Client: What is the target, and where does the binder sit?

Consultant: It is a probable nicotinate-nucleotide adenylyltransferase from Alicyclobacillaceae, possibly one domain of it. The site spans surface loops, neighbouring helices and the end of the chain.

Client: The target sequence is: MKTVVLFGGTFDPPHIGHLMMAQLAYEQTECEAVWVMPAPSPPHKEGLLVSPYRVRRDMTAQLIAGSQGLVLCEVEAEREALSFTVDTVRILQEQHPDTEFRFLMGSDSLHDLPTWHGSNELTKRIDFMVAARAEAPFEETYARVKEVLPDLRAHLLRMPMLDVSSTFIRERLEQGKPLCGLVPDMVLETWNRYAGS

The starting design, an 83-residue minibinder, is: GILSEIESVFKQIDLYLADDNKKLAKEVEKIRKLVAKDPGAKTKAERFAYYKPLYDKLSDVAIEVFREEMKARRSGKKGKRNQ

Structure prediction before any mutation:
């Protein structure tokens, strides 16, 4: 039985925090690969425009290009029916019956998991890895979410505190300000190519 | 599905497409008319084959709109699009 970790996100832009999450998941699970999946249409929309999918996809490809075991996965963009994570997991499990999939997320996503479409079914289908700095806050969130999603199986992925957000980085990118290595050079070059800088 | 993705891209373009960019506006309108047509497709595969090229063309437009918006933000010329 192979193990593959699924890591979905908007990645607008992808940054060293995302890379660290994926790399640590690869190391700590000893999985065959981490499949990094940029969302074609991010699940919540508040009238704010995200960068086009191809921009985010290409930046994500550059983020992981030098990392063994991290792989770009476009299954959500290539399938006519994939709007929700539960659908993606169902289809991947059907196509890969010899593979155990696990789903990597951050602590904020764990907190919000009960609001996801099909979250009850999703938690029956797949185990979760939750990136968090400390065990106690993770266990507090997990216990609270498990009250509403009793089939949830979540495991701590320990990682350093990286208090950097895509929003902070995106604002600096749009203003042409230095990123000081928070975004690898090849990712920044891809952004500049699309943004006309 | 692919129609919901196309709708999402139209919304992105409509939010940021400059009022004076008539070339892109004409291209968007052309694609919008083709998306609105009944393709007469009898299978999901035929339906996808009709919409996929339109999605790809629309994505090209979205990237051009994105580039124009980023240039405008660097110059400070845009102010109220994200209210």
């Amino acid at each position: 039985m192979k193990t593959v970790v699924l890591f979905g996100g908007t990645f607008d832009p992808p940054h060293i925090g995302h890379l660290m999450m994926a790399q640590l998941a690869y190391e700590q699970t000893e999985c065959e690969a981490v499949w990094v999946m940029p969302a074609p249409s991010p699940p919540h929309k508040e009238g704010l425009l995200v960068s086009p999918y191809r921009v985010r996809r290409d930046m994500t490809a550059q983020l992981i290009a030098g990392s063994q075991g991290l792989v770009l996965c476009e299954v959500e963009a290539e399938r006519e029916a994939l709007s929700f994570t539960v659908d993606t997991v169902r289809i991947l499990q059907e196509q890969h019956p010899d593979t155990e999939f696990r789903f990597l997320m951050g602590s904020d996503s764990l907190h919000d998991l009960p609001t996801w479409h099909g979250s009850n079914e999703l938690t029956k289908r797949i185990d979760f890895m939750v990136a968090a700095r400390a065990e106690a806050p993770f266990e507090e969130t997990y216990a609270r979410v498990k009250e509403v999603l009793p089939d949830l199986r979540a495991h701590l992925l320990r990682m350093p505190m990286l208090d950097v957000s895509s929003t902070f980085i995106r604002e600096r990118l749009e203003q042409g300000k230095p990123l000081c290595g928070l975004v690898p050079d090849m990712v920044l070059e891809t952004w500049n190519r699309y943004a006309g800088s | 599905g692919i129609l919901s993705e196309i709708e999402s891209v139209f919304k992105q373009i409509d939010l940021y497409l400059a009022d004076d960019n008539k070339k892109l506006a004409k291209e968007v309108e052309k694609i919008r008319k083709l998306v609105a047509k009944d393709p007469g497709a009898k299978t999901k595969a035929e339906r996808f084959a009709y919409y996929k090229p339109l999605y790809d063309k629309l994505s090209d437009v979205a990237i051009e709109v994105f580039r124009e918006e980023m240039k405008a933000r660097r110059s400070g010329k845009k102010g109220k699009r994200n209210q």

Consultant: All the structures and effects here come from prediction, not measurement, and real binding may differ. Each variant is compared with the parent, the best design so far.

Client: What would you expect from mutating the binder's Arg74 to Gly?

Consultant: Expect weaker binding, likely. Arg74, on helix 3, hydrogen bonds to the target's Ser197 and the backbone of Ala195 and Gly196. Glycine only grazes the target's Glu174, so the binder probably loses some of its hold on the target's tail.

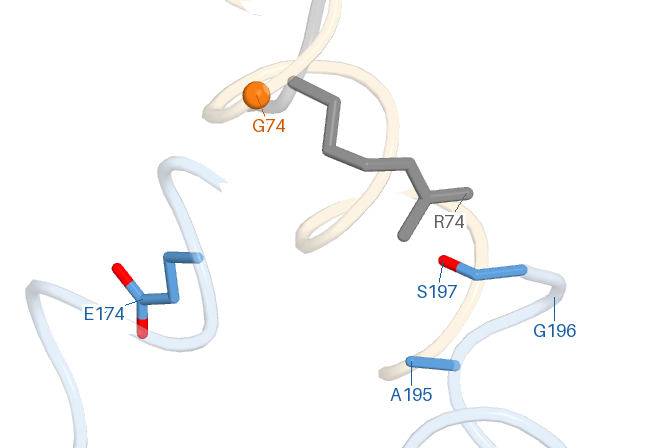
Arg74 to Gly near the target's Glu174, Ala195, Gly196 and Ser197, with the old side chain gray, the new residue orange and the target's residues blue. Only one of the repeated predictions is pictured each time, with dashes for its possible hydrogen bonds; the text goes by what most predictions agree on, which may be fewer bonds.

Client: Does Arg67 to Tyr tend to improve or spoil binding?

Consultant: It is predicted to spoil it badly. Arg67, also on helix 3, hydrogen bonds to the target's backbone at Arg193 and Tyr194 and lies against Gly196. The variant cannot be placed reliably, so its contacts are unknown. A stiff ring presumably cannot replace a flexible donor suited to backbone carbonyls.

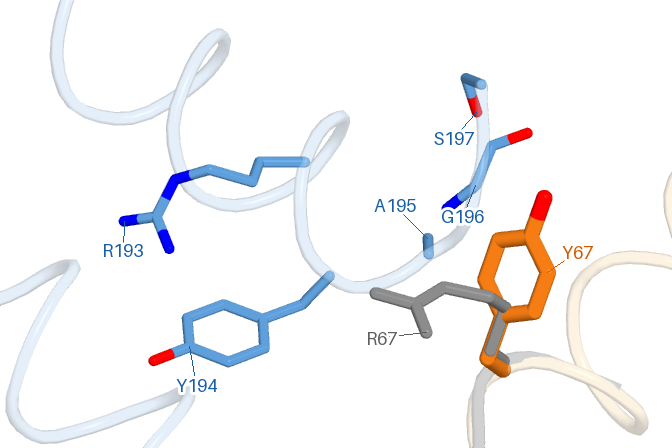
Arg67 to Tyr, laid onto the parent's pose, near the target's Arg193, Tyr194 and Gly196.

Client: Is Tyr16 to His a favourable change?

Consultant: Yes, it is predicted to be favourable, and this variant becomes the parent. Both rings rest against the target's Leu49 from helix 1, while the binder's Gln12 gains contact with the target's Val50. The smaller ring may let the helix settle closer, though the contacts at position 16 do not explain the gain.

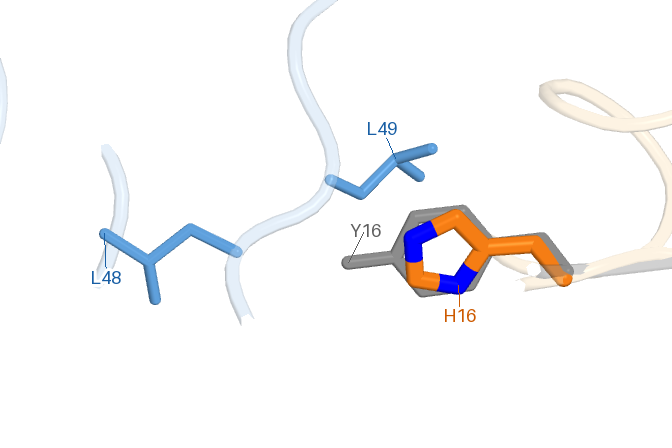
Tyr16 to His beside the target's Leu48 and Leu49.

Client: Should Phe66 to Trp be considered a gain-of-binding variant?

Consultant: No, it loses predicted binding. Phe66, on helix 3, sits in a largely hydrophobic pocket formed by the target's Leu49, Ser51, Pro52, Val55, Trp191, Tyr194 and Ala195. Tryptophan touches the same residues, but despite new contacts elsewhere, the binder's Gln12, Arg67 and Arg74 each give up an interaction. The larger ring probably shifts the binder.

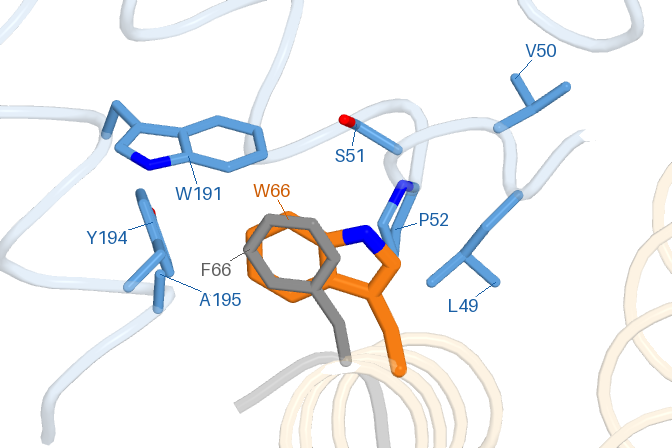
Phe66 to Trp among the target's Leu49, Pro52, Trp191, Tyr194 and Ala195.

Client: Is the Ile63 to Met version a better binder than the parent?

Consultant: No, it is a far poorer one in the prediction. Ile63, a turn from Phe66, nestles against the target's Pro52, Arg54 and Tyr194. With methionine, no dependable binding position emerges. Both are hydrophobic, so isoleucine's compact, branched shape seems to matter.

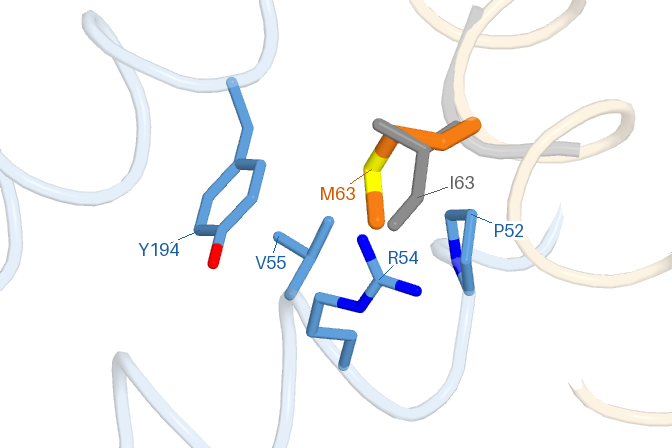
Ile63 to Met near the target's Pro52, Arg54 and Tyr194.

Client: What would you expect from His16 to Phe?

Consultant: Expect stronger binding, probably, so this is the new parent. Histidine touches the target's Leu49, while phenylalanine reaches Leu48 as well. A wholly nonpolar ring plausibly suits these leucines better than histidine or tyrosine. The binder's Glu5 also gains contact with the target's Pro40 and Ala81.

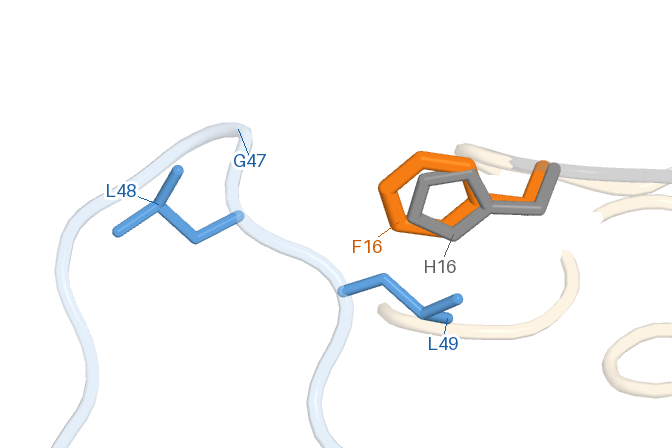
His16 to Phe beside the target's Gly47, Leu48 and Leu49.

Client: Does Glu5 to Phe help or hurt?

Consultant: It seems to do neither in the prediction, so the parent stays. Glu5, early in helix 1, touches the target's Pro40, Ser41 and Ala81 and hydrogen bonds to Ser41. Phenylalanine loses that bonding but keeps the packing and reaches Ser83, while the binder's Ser8 picks up a bond to Ser41. The gains and losses may cancel.

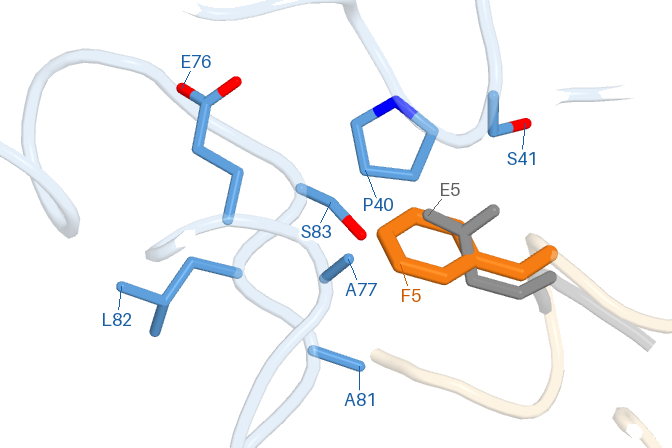
Glu5 to Phe near the target's Pro40, Ser41, Ala81 and Ser83.

Client: With Phe16 in place, is Phe66 to Trp favourable?

Consultant: No, it is again predicted to be unfavourable. Tryptophan keeps the pocket contacts and adds a hydrogen bond to the target's Ser51. However, the binder's Arg67 and Arg74 lose backbone bonds to the target's Arg193 and Gly196, respectively, and its Met70 leaves Ala195. The extra bulk seems to cost the neighbours more than the new bond repays.

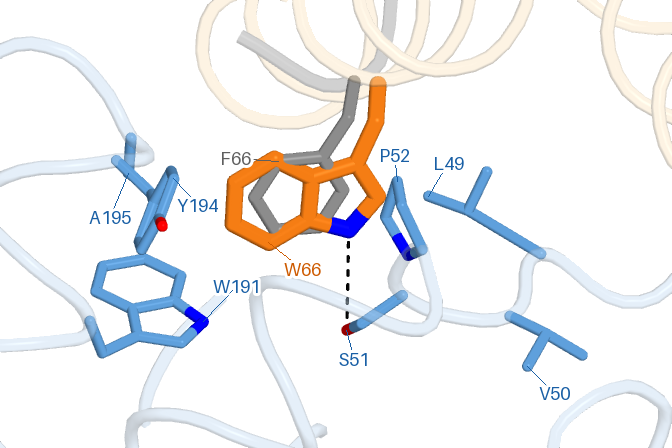
Phe66 to Trp among the target's Ser51, Pro52, Trp191, Tyr194 and Ala195.

Client: Does Gln12 to Phe gain binding?

Consultant: No, the predicted loss is large. In this parent, Gln12 on helix 1 hydrogen bonds to the backbone of the target's Leu48 and Val50 and leans on Val50. The variant has no trustworthy modelled position. Phenylalanine cannot make those bonds and may leave the loop's polar backbone without a partner.

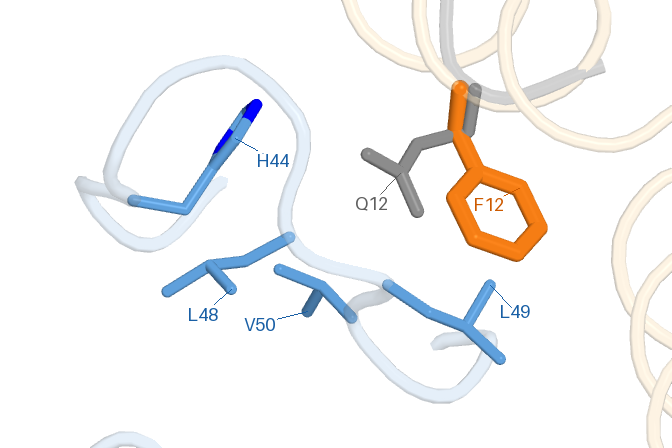
Gln12 to Phe, laid onto the parent's pose, near the target's Leu48, Leu49 and Val50.

Client: Is the Met70 to Ile version better than the parent?

Consultant: No, it is predicted to be poorer. Met70, on helix 3, lies against the target's Glu174, Trp191 and Ala195. Isoleucine keeps these and adds Leu49, but the binder's Arg67 and Arg74 lose their backbone bonds to the target's tail, with Arg74 bonding to the target's Leu173 instead. Branching may nudge the helix where flexible methionine adapts.

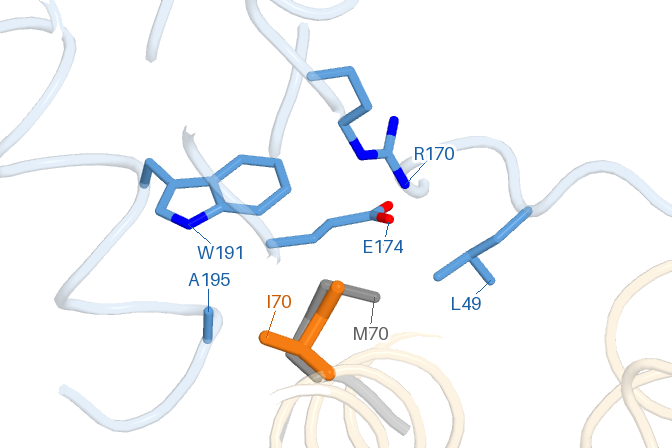
Met70 to Ile near the target's Leu49, Glu174, Trp191 and Ala195.

Client: What would you expect from Glu69 to Tyr?

Consultant: Expect much weaker binding, likely. Glu69 on helix 3 touches the target's Leu49, and the variant cannot be positioned with any certainty. Losing so modest a contact does not explain that. A ring might crowd Leu49, which the binder's Phe16 and Phe66 already flank.

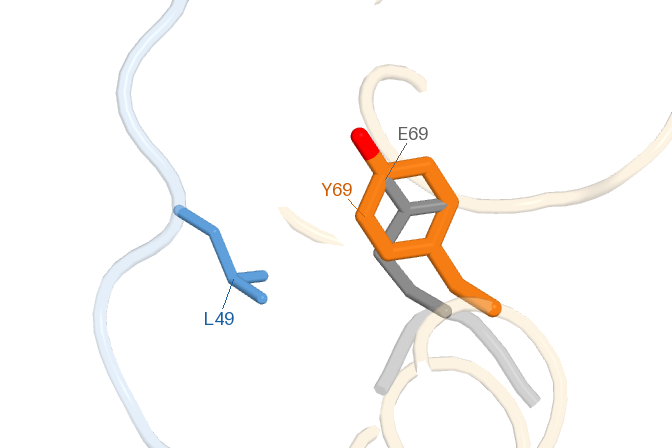
Glu69 to Tyr, laid onto the parent's pose, beside the target's Leu49.

Client: Does Asp60 to Leu improve or spoil binding?

Consultant: The prediction is that it spoils it severely. Asp60 on helix 3 forms a salt bridge with the target's Arg54. With leucine, the arrangement of the complex becomes uncertain, plausibly because a nonpolar side chain offers the arginine no countercharge.

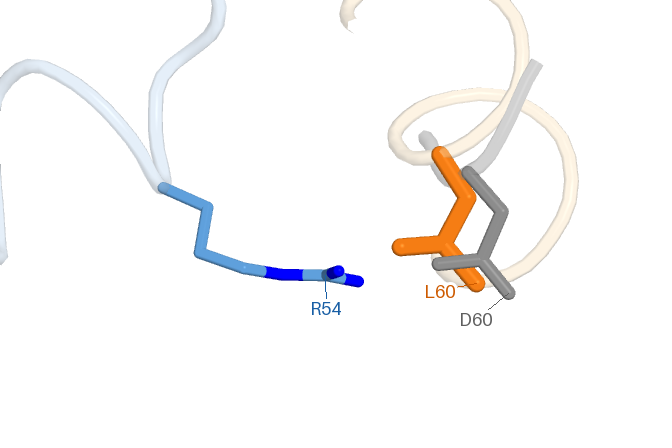
Asp60 to Leu, laid onto the parent's pose, beside the target's Arg54.

Client: Is Phe16 to Gly favourable?

Consultant: No, it is computed to be unfavourable. Phenylalanine covers the target's Leu48 and Leu49, whereas glycine scarcely reaches Leu49, and the binder's Phe66 also loses touch with that leucine. This suggests the ring supports a hydrophobic cluster. Glycine may also loosen helix 1.

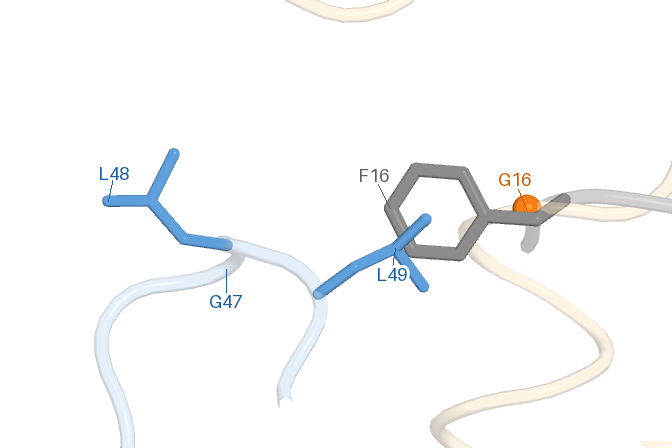
Phe16 to Gly beside the target's Leu48 and Leu49.

Client: Does Ser4 to Asp count as a gain?

Consultant: No, predicted binding is about level, and the parent stays. Ser4 on helix 1 only brushes the target's Ser41 and Ser83, and aspartate just skims Ser83. At this edge of the interface, the added charge probably has little to act on.

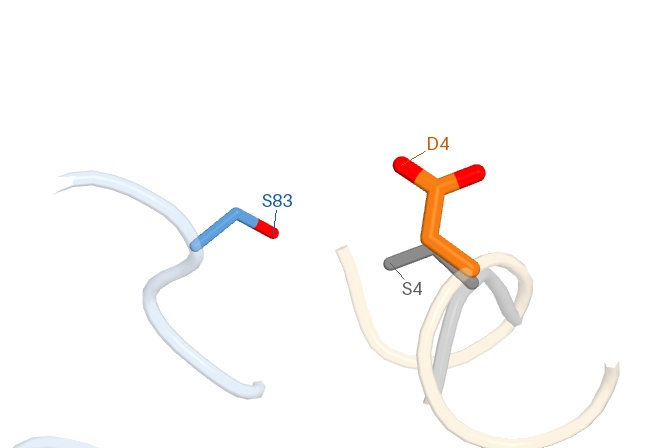
Ser4 to Asp near the target's Ser83.

Client: Is the Glu5 to Trp version better than the parent?

Consultant: No, they are predicted to be on par, so Glu5 remains. Tryptophan still touches the target's Pro40, Ser41 and Ala81 and extends to Glu76 and Ala77. It gives up the hydrogen bonding to Ser41, and the binder's Gly1 loses its bond to the target's Ser83. As with phenylalanine, wider packing appears only to offset lost polar contacts.

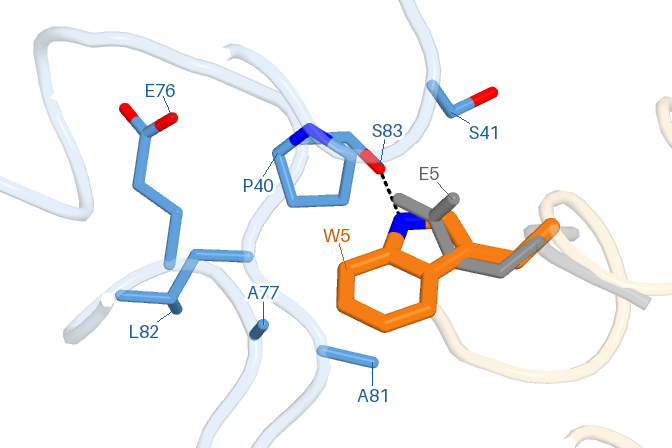
Glu5 to Trp near the target's Pro40, Ser41, Glu76, Ala77 and Ala81.

Client: What would you expect from Ala62 to Ser?

Consultant: Expect roughly unchanged binding, so Ala62 is kept. Either side chain makes only glancing contact with the target's Pro52 from helix 3, and the added hydroxyl finds no evident partner on the target.

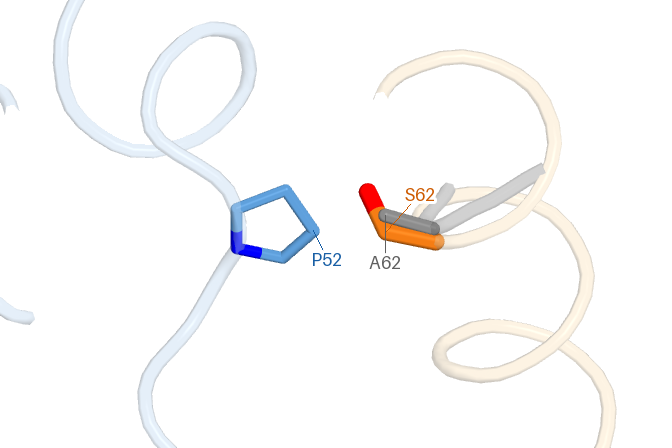
Ala62 to Ser beside the target's Pro52.

Client: Does Ile63 to Phe improve or spoil binding?

Consultant: It is predicted to spoil it badly. Isoleucine fits against the target's Pro52, Arg54 and Tyr194, while the variant has no reliable placement. Together with the methionine result, this suggests a tight space that resists longer or bulkier side chains.

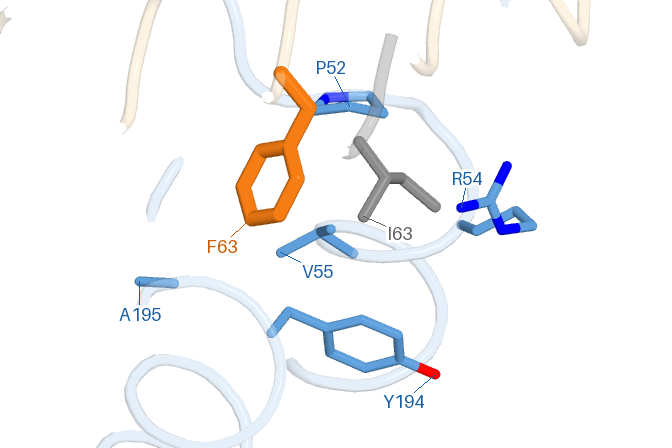
Ile63 to Phe near the target's Pro52, Arg54 and Tyr194.

Client: Which design comes out best overall?

Consultant: The one carrying only Tyr16 to Phe, reached by way of histidine. It is predicted to bind far better than the start, with a confidently modelled interface.

Its sequence is: GILSEIESVFKQIDLFLADDNKKLAKEVEKIRKLVAKDPGAKTKAERFAYYKPLYDKLSDVAIEVFREEMKARRSGKKGKRNQ

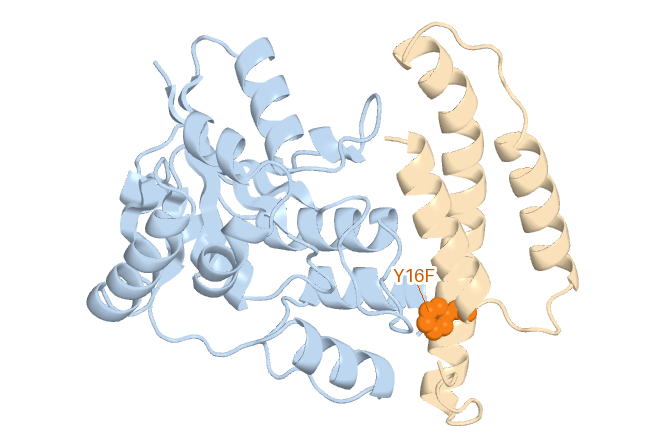
The whole final complex, with the target pale blue, the binder pale orange and the changed side chain, Phe16, as orange spheres.

Client: So what does this target want from a binder?

Consultant: The predictions favour a closely fitted hydrophobic core on helix 3: branched Ile63 against the target's Pro52 and Tyr194, Phe66 in the adjoining pocket, and flexible Met70 against Trp191. On helix 1, they favour a nonpolar ring at position 16 over the target's Leu48 and Leu49.

Around that core, they favour polar partners: the binder's Gln12 for the loop backbone, Asp60 for the target's Arg54, and Arg67 and Arg74 for the backbone of the target's tail.

Binder positions 4, 5 and 62 tolerate the mutations tried, without predicted gain. The predictions argue against larger side chains at 63 and 66, isoleucine at 70, rings at 12, 67 and 69, glycine at 16 or 74, and a nonpolar residue at 60.